The target is an Lrp/AsnC family transcriptional regulator from Mangrovicoccus, possibly just one domain of it. Its binding site spans two helices and their adjoining loops, mixing small hydrophobic side chains with charged ones.

Target sequence: MEFDLIDRKIVARLMADATIPVGRLAAEVGLSQTPCWKRVQKLKARGVIRAHVAVVDPEAMGFALTVFATVEAPDASAAWQERFARVVAAVPEVMDAYRLAGPTHYLLRLVVRDIAGFDLAAQAIRDALPVRAIIAQFATERVKQASVLPIDTSRH

The starting antibody Fv: VH: QVQLVQSGAEVKKPGSSVKVSCKASGGTSSRIPIGWVRQAPGQGLEWVGSVDSYDGTTNYARKFQGRVTITADKSSNIAYMELTSLRFEDTAVYYCARMNRFGPLVELPRIRLTLAVWGQGTTVTVSS VL: QSALTQPPSASGSPGQSVTISCTGTYNDDGGYDVGSWYQQHAGKVPKLMIFEVIIRYSGVPDRFSGSKSGNTASLTVSGLQAEDEADYYCSSSDSETGTIVFGGGTKLTVL

Folding the sequences together gives this model.
Amino acid sequence: MEFDLIDRKIVARLMADATIPVGRLAAEVGLSQTPCWKRVQKLKARGVIRAHVAVVDPEAMGFALTVFATVEAPDASAAWQERFARVVAAVPEVMDAYRLAGPTHYLLRLVVRDIAGFDLAAQAIRDALPVRAIIAQFATERVKQASVLPIDTSRH
Amino acid sequence: QVQLVQSGAEVKKPGSSVKVSCKASGGTSSRIPIGWVRQAPGQGLEWVGSVDSYDGTTNYARKFQGRVTITADKSSNIAYMELTSLRFEDTAVYYCARMNRFGPLVELPRIRLTLAVWGQGTTVTVSS
Amino acid sequence: QSALTQPPSASGSPGQSVTISCTGTYNDDGGYDVGSWYQQHAGKVPKLMIFEVIIRYSGVPDRFSGSKSGNTASLTVSGLQAEDEADYYCSSSDSETGTIVFGGGTKLTVL
Repeated sequence: MEFDLIDRKIVARLMADATIPVGRLAAEVGLSQTPCWKRVQKLKARGVIRAHVAVVDPEAMGFALTVFATVEAPDASAAWQERFARVVAAVPEVMDAYRLAGPTHYLLRLVVRDIAGFDLAAQAIRDALPVRAIIAQFATERVKQASVLPIDTSRH
Repeated sequence: QVQLVQSGAEVKKPGSSVKVSCKASGGTSSRIPIGWVRQAPGQGLEWVGSVDSYDGTTNYARKFQGRVTITADKSSNIAYMELTSLRFEDTAVYYCARMNRFGPLVELPRIRLTLAVWGQGTTVTVSS
Repeated sequence: QSALTQPPSASGSPGQSVTISCTGTYNDDGGYDVGSWYQQHAGKVPKLMIFEVIIRYSGVPDRFSGSKSGNTASLTVSGLQAEDEADYYCSSSDSETGTIVFGGGTKLTVL
């Protein structure tokens, strides 16, 4: 196992609240401050902890609509796939992009203000890149959103 | 495919005004922002301004402030550019173009506008 | 008098590579960050070629590529063909202000 129990506890705690002072984090995981701080820096240097960012309620900022869009490529070419990755990375409304199993299907999660905002983003993709289809499903309710991985912090 | 079709050529006298239309047709209907660019004979491209049909925001190049009005009619998918107090140097081809927003999500000041699909252009000649 | 400086002309023979530069100026209000390139054949409408520095727009051949170093963006046309003869404009933009600025243009001649 590449992470000991203390590292797993540190990661779990920081996923829940990255603003925790190092002194309190150290006490919670059974370390003094300097060893705890060193472990956090090592986790960052290894890329295990990628960023410390605010998590914002999209609706509070006027982004009331989440859209799941399936994009069908015109072919399975590597050239198209590379261009797709570059184009979607440049579309600010796209929060996630996944290549699905099979040769030509991709799933986007977009967060927009309304249907017109989705239409603008989808049209920007169609303008920039040949696609066979974009098929949208509009979310009516976010039932769950989690950013905390179910890391085992017990000693079984 | 979405196309932008502009109104026909105009010949105007100095001091008058011109109103150029730009209609989006074909493809999926949407409220896509339209930008306006002009090109005088033998010269380069020059930004005039835009209207964002999504939220109604207008942006005019400083050179045209006070003389240009850009509007959009969502129900007809037509955008308009009106330029008043015409001068000889306003002689140009006026293009409309559909604007797209691109940029990396995590670098807010880097969101940029591009002019994707262009109309055929409208020649405006200011002559006495 | 553009804030984006391009050479007025460039040339190359068929099959060669040509690079067109575009340099933004910095000032107290911020700099110009060039991200797009447009092509215009004589008597034709402009056409978007490159956006976000490196991304080829739909229908643009692989022989067109973009890059940037510091405040200078570059458009490279490899495997030069006769139809590449056109005017090329770089641009900078800011979606928050809605402003777009074009370079003065570079006339590319294929010899």

Binder residues are labelled heavy or light and numbered sequentially along each chain, not by an antibody scheme; unlabelled residues are the target's. All structures and effects here are computed predictions, and real binding may differ. Each trial modifies the best design so far, called the baseline.

## Trial 1

The substitutions are heavy Ile32Ser + Arg101Leu + Ala116Leu. The isoleucine grazes Leu120, the arginine forms a salt bridge with Glu93, and the alanine rests against Asp127. The predicted effect is strongly negative. The variant cannot be placed reliably, so a lost charge pair or crowding near Asp127 are only possible explanations.

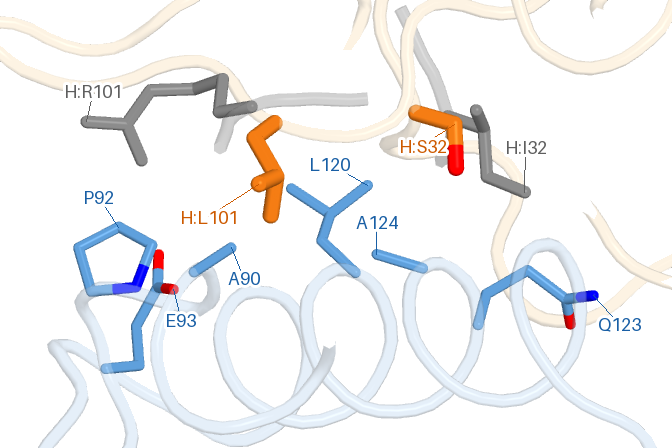
Heavy Arg101Leu and Ile32Ser overlaid on the baseline pose near Glu93 and Leu120, with old side chains gray, new ones orange and target residues blue. Throughout, dashed lines are the polar contacts of just the one model drawn; only those that persist from model to model count as bonds in the text.

## Trial 2

Heavy Ile32Ser returns, with light Tyr57Pro. The tyrosine lies against Asp127 and Ala128, hydrogen-bonding to the Asp127 backbone and, through its own backbone, to Arg83. The pair is predicted to strengthen binding and becomes the baseline.

The proline keeps only Ala128, and the serine brushes Leu120 and Gln123. Elsewhere, heavy Arg31 gains a salt bridge with Asp119, and light Ser58 reaches Leu129 and Pro130. Smaller side chains may let the loops settle better.

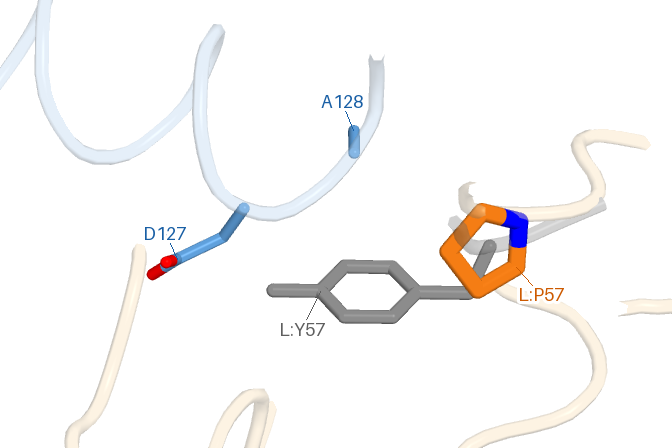
Light Tyr57Pro beside Asp127 and Ala128.

## Trial 3

Heavy Leu105Pro + Val106Arg + Ala116Ser alters CDR-H3, where the leucine touches Pro92, the valine has no stable contact, and the alanine meets Asp127. The predicted effect is positive, and all three are carried forward.

The proline contacts Ala89, the arginine stays free, and the serine hydrogen-bonds to Asp127. Light Pro57 also gains a backbone bond to Arg83. A small hydroxyl plausibly suits the carboxylate, though its contribution is not isolated.

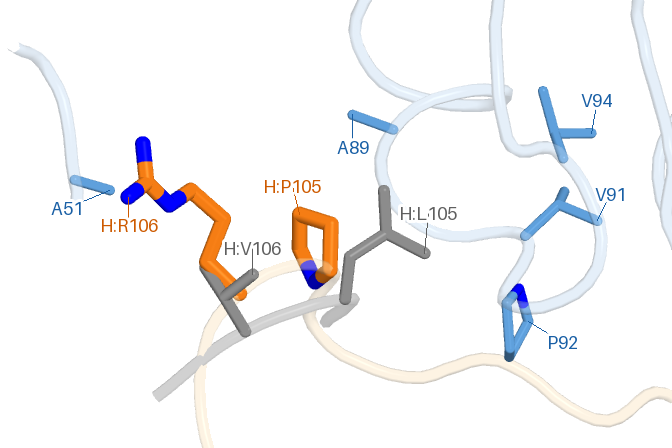
Heavy Leu105Pro and Val106Arg near Ala89 and Pro92.

## Trial 4

Next comes heavy Asp52Tyr + Tyr54His with light Ile54Asp. Heavy Asp52 makes no lasting contact, heavy Tyr54 bonds to Asp114 and touches target Ala116, and light Ile54 skims Arg86. Predicted binding is essentially unchanged, so the baseline stays. The histidine keeps only target Ala116, while the new aspartate forms a salt bridge with Arg86, perhaps offsetting the lost bond.

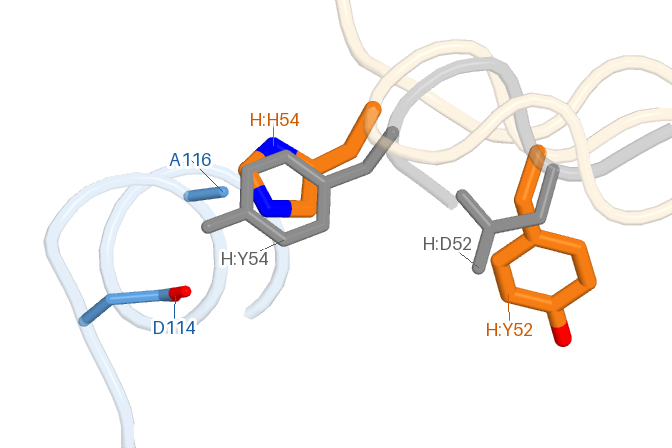
Heavy Tyr54His and Asp52Tyr near target Asp114 and Ala116.

## Trial 5

Heavy Asp52Tyr + Tyr54His now appears alone, again replacing the free aspartate and the tyrosine bonded to Asp114. The predicted effect is neutral. The Asp114 bond again disappears, so there was apparently little to offset: neither it nor the Arg86 salt bridge seems to matter much.

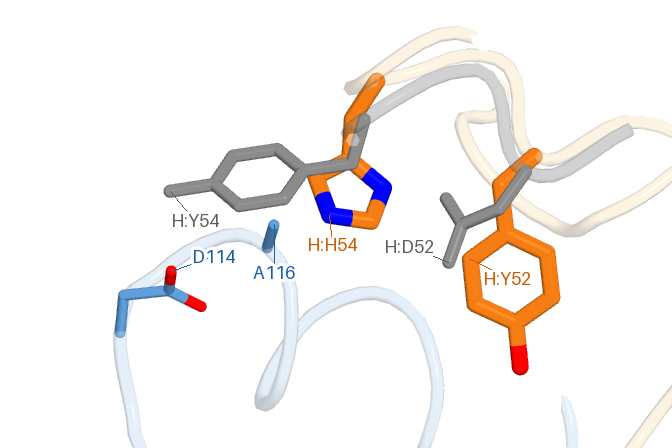
Heavy Tyr54His and Asp52Tyr beside target Asp114 and Ala116.

## Trial 6

Heavy Tyr54His + Pro104Arg joins light Ser58Gly. The tyrosine contacts Asp114 and target Ala116, and the proline has no steady partner. The serine touches Leu129 and Pro130 and shares a backbone hydrogen bond with Ala128. This combination is predicted to strengthen binding, making it the baseline.

The histidine loses contact, the arginine grazes Ala89 and Ala90, and the glycine keeps only the backbone bond. Heavy Ser116 also loses its bond to Asp127. These thinner contacts do not explain the gain.

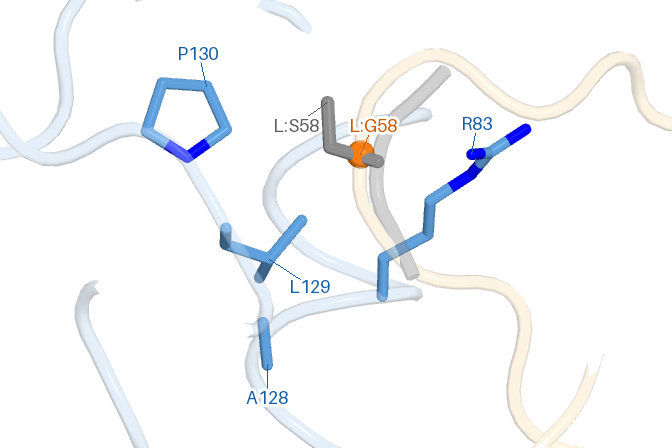
Light Ser58Gly near Arg83, Ala128, Leu129 and Pro130.

## Trial 7

In light Arg56Gln + Gly58Ser + Ile100Val, the original arginine sits near the like charges of Arg83 and Arg86, the glycine bonds to Ala128, and the isoleucine makes no stable contact. Predicted binding holds level. The glutamine removes the charge opposition but contacts Arg83 only faintly, and the serine recovers Leu129 and Pro130. Glycine therefore seems inessential here.

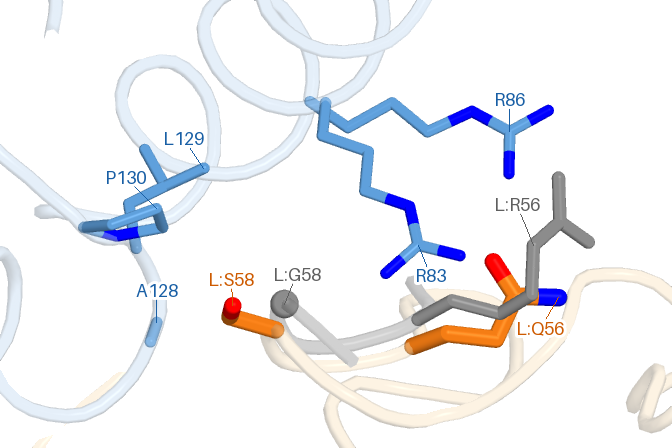
Light Gly58Ser and Arg56Gln near Arg83, Arg86 and Ala128.

## Trial 8

Heavy Leu115Met and light Gly31Ala replace residues with no persistent target contact. The predicted effect is negligible. Neither replacement engages the target, which probably explains why.

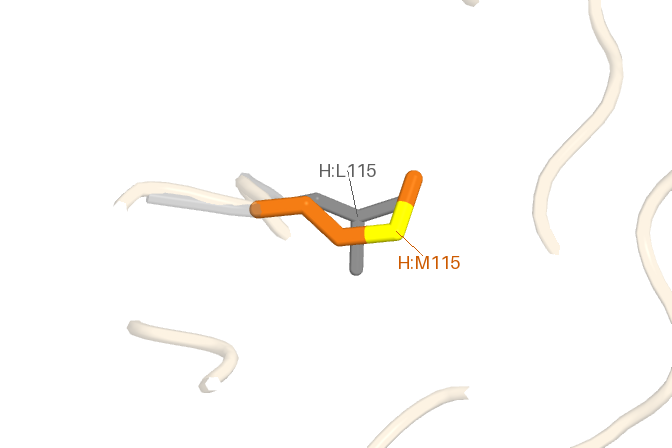
Heavy Leu115Met, with no target residue close enough to draw.

## Trial 9

Heavy Ser116His and light Gly58Leu change a serine against Asp127 and the glycine bonded to Ala128. Together they are predicted to weaken binding. The histidine still touches Asp127, and the leucine spreads from Asp127 to Pro130, but the backbone bond is lost. Heavy Val117 and light Pro57 also lose contacts, suggesting that added bulk displaces neighbours.

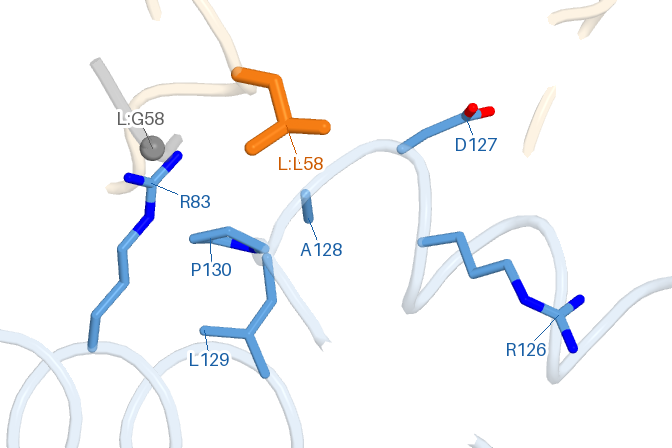
Light Gly58Leu along Asp127, Ala128, Leu129 and Pro130.

## Trial 10

Heavy Arg31Ser accompanies light Ile55Val + Pro57Tyr. The arginine pairs with Asp119, the isoleucine covers Arg86 and Val87, and the proline contacts Arg83 and Ala128. Here the predicted effect is negative. The valine keeps both partners and the tyrosine regains Asp127, but the serine only brushes Leu120. Losing the salt bridge, undoing the proline, or both could be responsible.

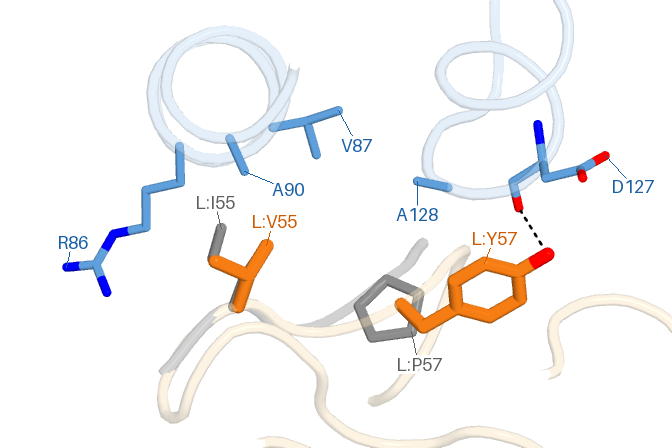
Light Pro57Tyr and Ile55Val near Arg86, Val87, Asp127 and Ala128.

## Trial 11

Heavy Asn100His is paired with light Gly58Ser. The asparagine touches Ala124 and hydrogen-bonds to Asp127, while the glycine bonds to Ala128. The variant is predicted to weaken binding.

Both bonds survive, and the histidine adds packing against Gln123 and Asp127, though heavy Arg31 loses packing against Asp119. Since the serine was tolerated in trial 7, suspicion falls on the histidine, whose ring may fit less comfortably.

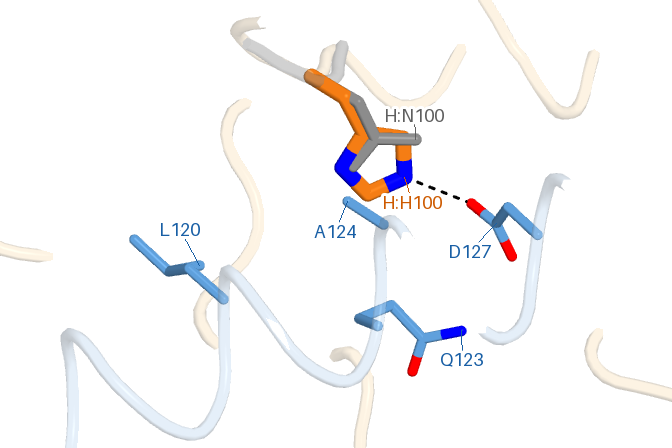
Heavy Asn100His among Leu120, Gln123, Ala124 and Asp127.

## Trial 12

Heavy Thr28Asp + Ile111Thr comes with light Gly58Tyr. The original residues respectively graze Gln123, lean on Pro92 and bond to Ala128. No clear change in binding is predicted.

The aspartate remains marginal and the threonine loosens from Pro92, which heavy Leu108 now touches. The tyrosine reaches Trp80, Arg83, Leu129 and Pro130 while preserving the backbone bond, so bulk at light 58 can evidently be accommodated.

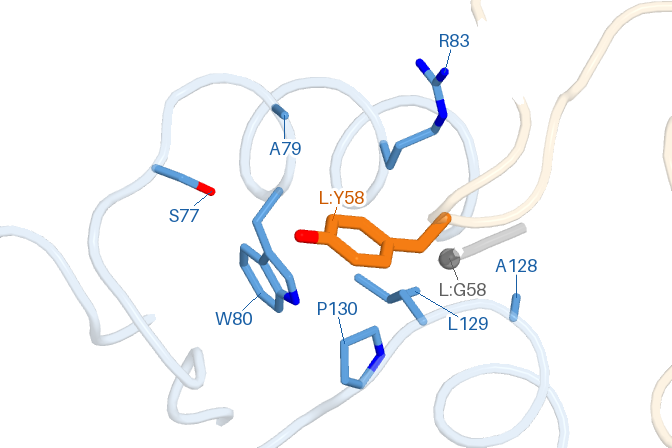
Light Gly58Tyr near Trp80, Arg83, Ala128 and Pro130.

## Trial 13

Heavy Thr28Ile and light Arg56Asn replace the threonine skimming Gln123 and the arginine beside Arg83 and Arg86. The predicted effect is neutral. The isoleucine finds Arg126, and the asparagine retains slight contact with Arg83. As in trial 7, any relief from repulsion may be balanced by lost packing.

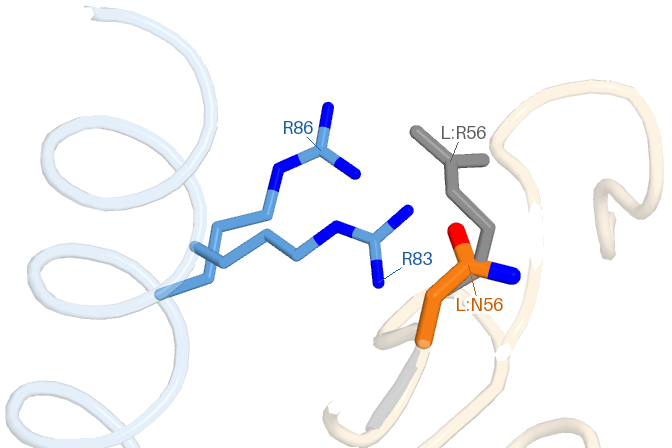
Light Arg56Asn near Arg83 and Arg86.

## Trial 14

Heavy Thr28Arg + Arg98Gln is combined with light Phe51Tyr. The threonine grazes Gln123, the arginine lies against Gln123 and forms a salt bridge with Asp127, and the phenylalanine contacts Ala128. These substitutions are predicted to weaken binding greatly. No dependable pose emerges; removing the charge partner of Asp127 is a plausible but unisolated cause.

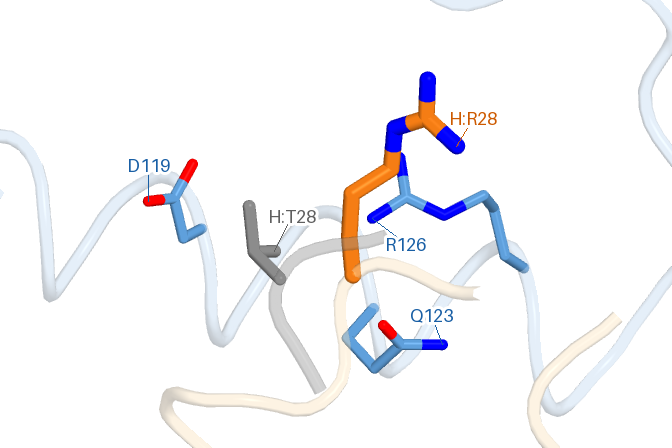
Heavy Thr28Arg overlaid on the baseline pose near Asp119, Gln123 and Arg126.

## Trial 15

This trial combines heavy Gly103Asp + Ser116Ala with light Pro57Leu. The glycine shares a backbone bond with Ala90, the serine touches Asp127, and the proline contacts Arg83 and Ala128. The predicted effect is sharply negative.

Those contacts all persist, and the aspartate adds Pro92, so contacts alone offer no explanation. A charge beside a nonpolar patch, or altered backbone preferences after losing glycine and proline, might be costly.

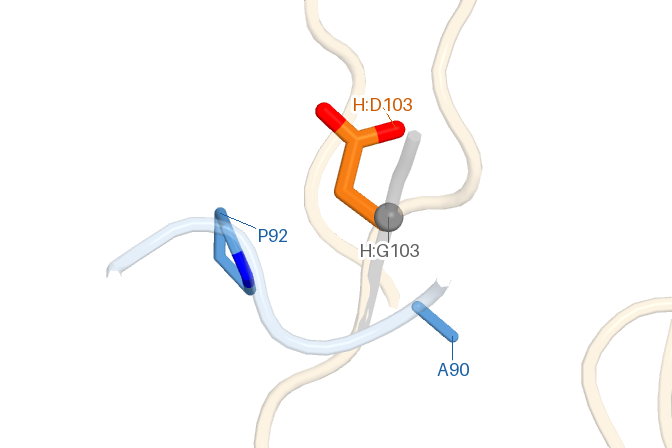
Heavy Gly103Asp beside Ala90 and Pro92.

## Trial 16

Heavy Arg31Gln + Ile111Leu and light Gly58Ala replace residues engaging Asp119, Pro92 and Ala128, respectively. The set is predicted to weaken binding. The leucine and alanine keep their partners, but the glutamine loses the salt bridge, and light Pro57 and Val60 lose their bonds to Arg83. The parallel with trial 10 suggests that the charge at heavy 31 matters.

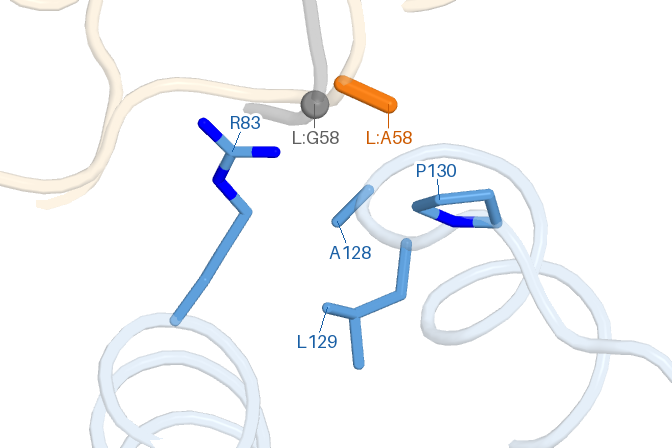
Light Gly58Ala near Arg83, Ala128, Leu129 and Pro130.

## Trial 17

Heavy Thr28Phe + Ile111Arg joins light Pro57Lys. The threonine brushes Gln123, the isoleucine touches Pro92, and the proline contacts Arg83 and Ala128. The predicted effect is large and negative. These contacts remain, and the arginine even adds a salt bridge with Glu93, leaving the decline unexplained. Loss of the proline is shared with trials 10 and 15, hinting that its rigidity helps.

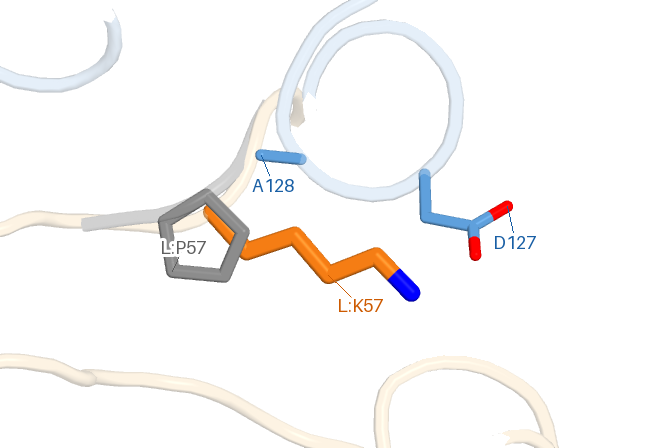
Light Pro57Lys beside Asp127 and Ala128.

## The resulting design

The best design is the baseline from trial 6, carrying heavy Ile32Ser + Tyr54His + Pro104Arg + Leu105Pro + Val106Arg + Ala116Ser and light Tyr57Pro + Ser58Gly. It is predicted to bind much more strongly than the start, with a confidently modelled interface.

Final sequence: VH: QVQLVQSGAEVKKPGSSVKVSCKASGGTSSRSPIGWVRQAPGQGLEWVGSVDSHDGTTNYARKFQGRVTITADKSSNIAYMELTSLRFEDTAVYYCARMNRFGRPRELPRIRLTLSVWGQGTTVTVSS VL: QSALTQPPSASGSPGQSVTISCTGTYNDDGGYDVGSWYQQHAGKVPKLMIFEVIIRPGGVPDRFSGSKSGNTASLTVSGLQAEDEADYYCSSSDSETGTIVFGGGTKLTVL

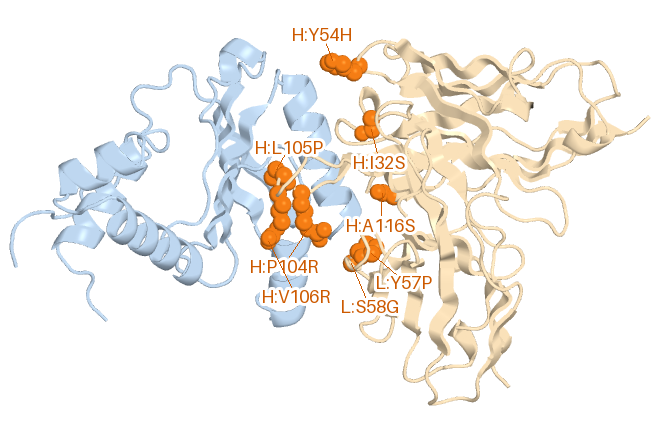
The final complex, with the target pale blue, the binder pale orange and side chains that differ from the start as orange spheres.

## What this target wants

The predictions favor arginines at heavy 31 and 98, opposite Asp119 and Asp127, with compact polar residues, heavy Asn100 and Ser116, also around Asp127. Hydrophobic side chains cover the nonpolar surface: heavy Phe102 on Ala90, Val91 and Ala124, heavy Ile111 on Pro92, light Ile55 on Val87 and light Phe51 on Ala128. Light Asp62 pairs with Arg83, although neither it nor heavy Phe102 was varied.

They also favor proline at light 57, glycine at heavy 103, and a residue at light 58 that preserves the backbone bond to Ala128. Heavy 28 and 54 and light 54 and 56 appear more forgiving.

The predictions argue against neutralizing heavy Arg31 or Arg98, enlarging heavy 100 or 116, or replacing light Pro57, though these lessons all come from combined substitutions. Extra contacts, even salt bridges, do not by themselves improve predicted binding.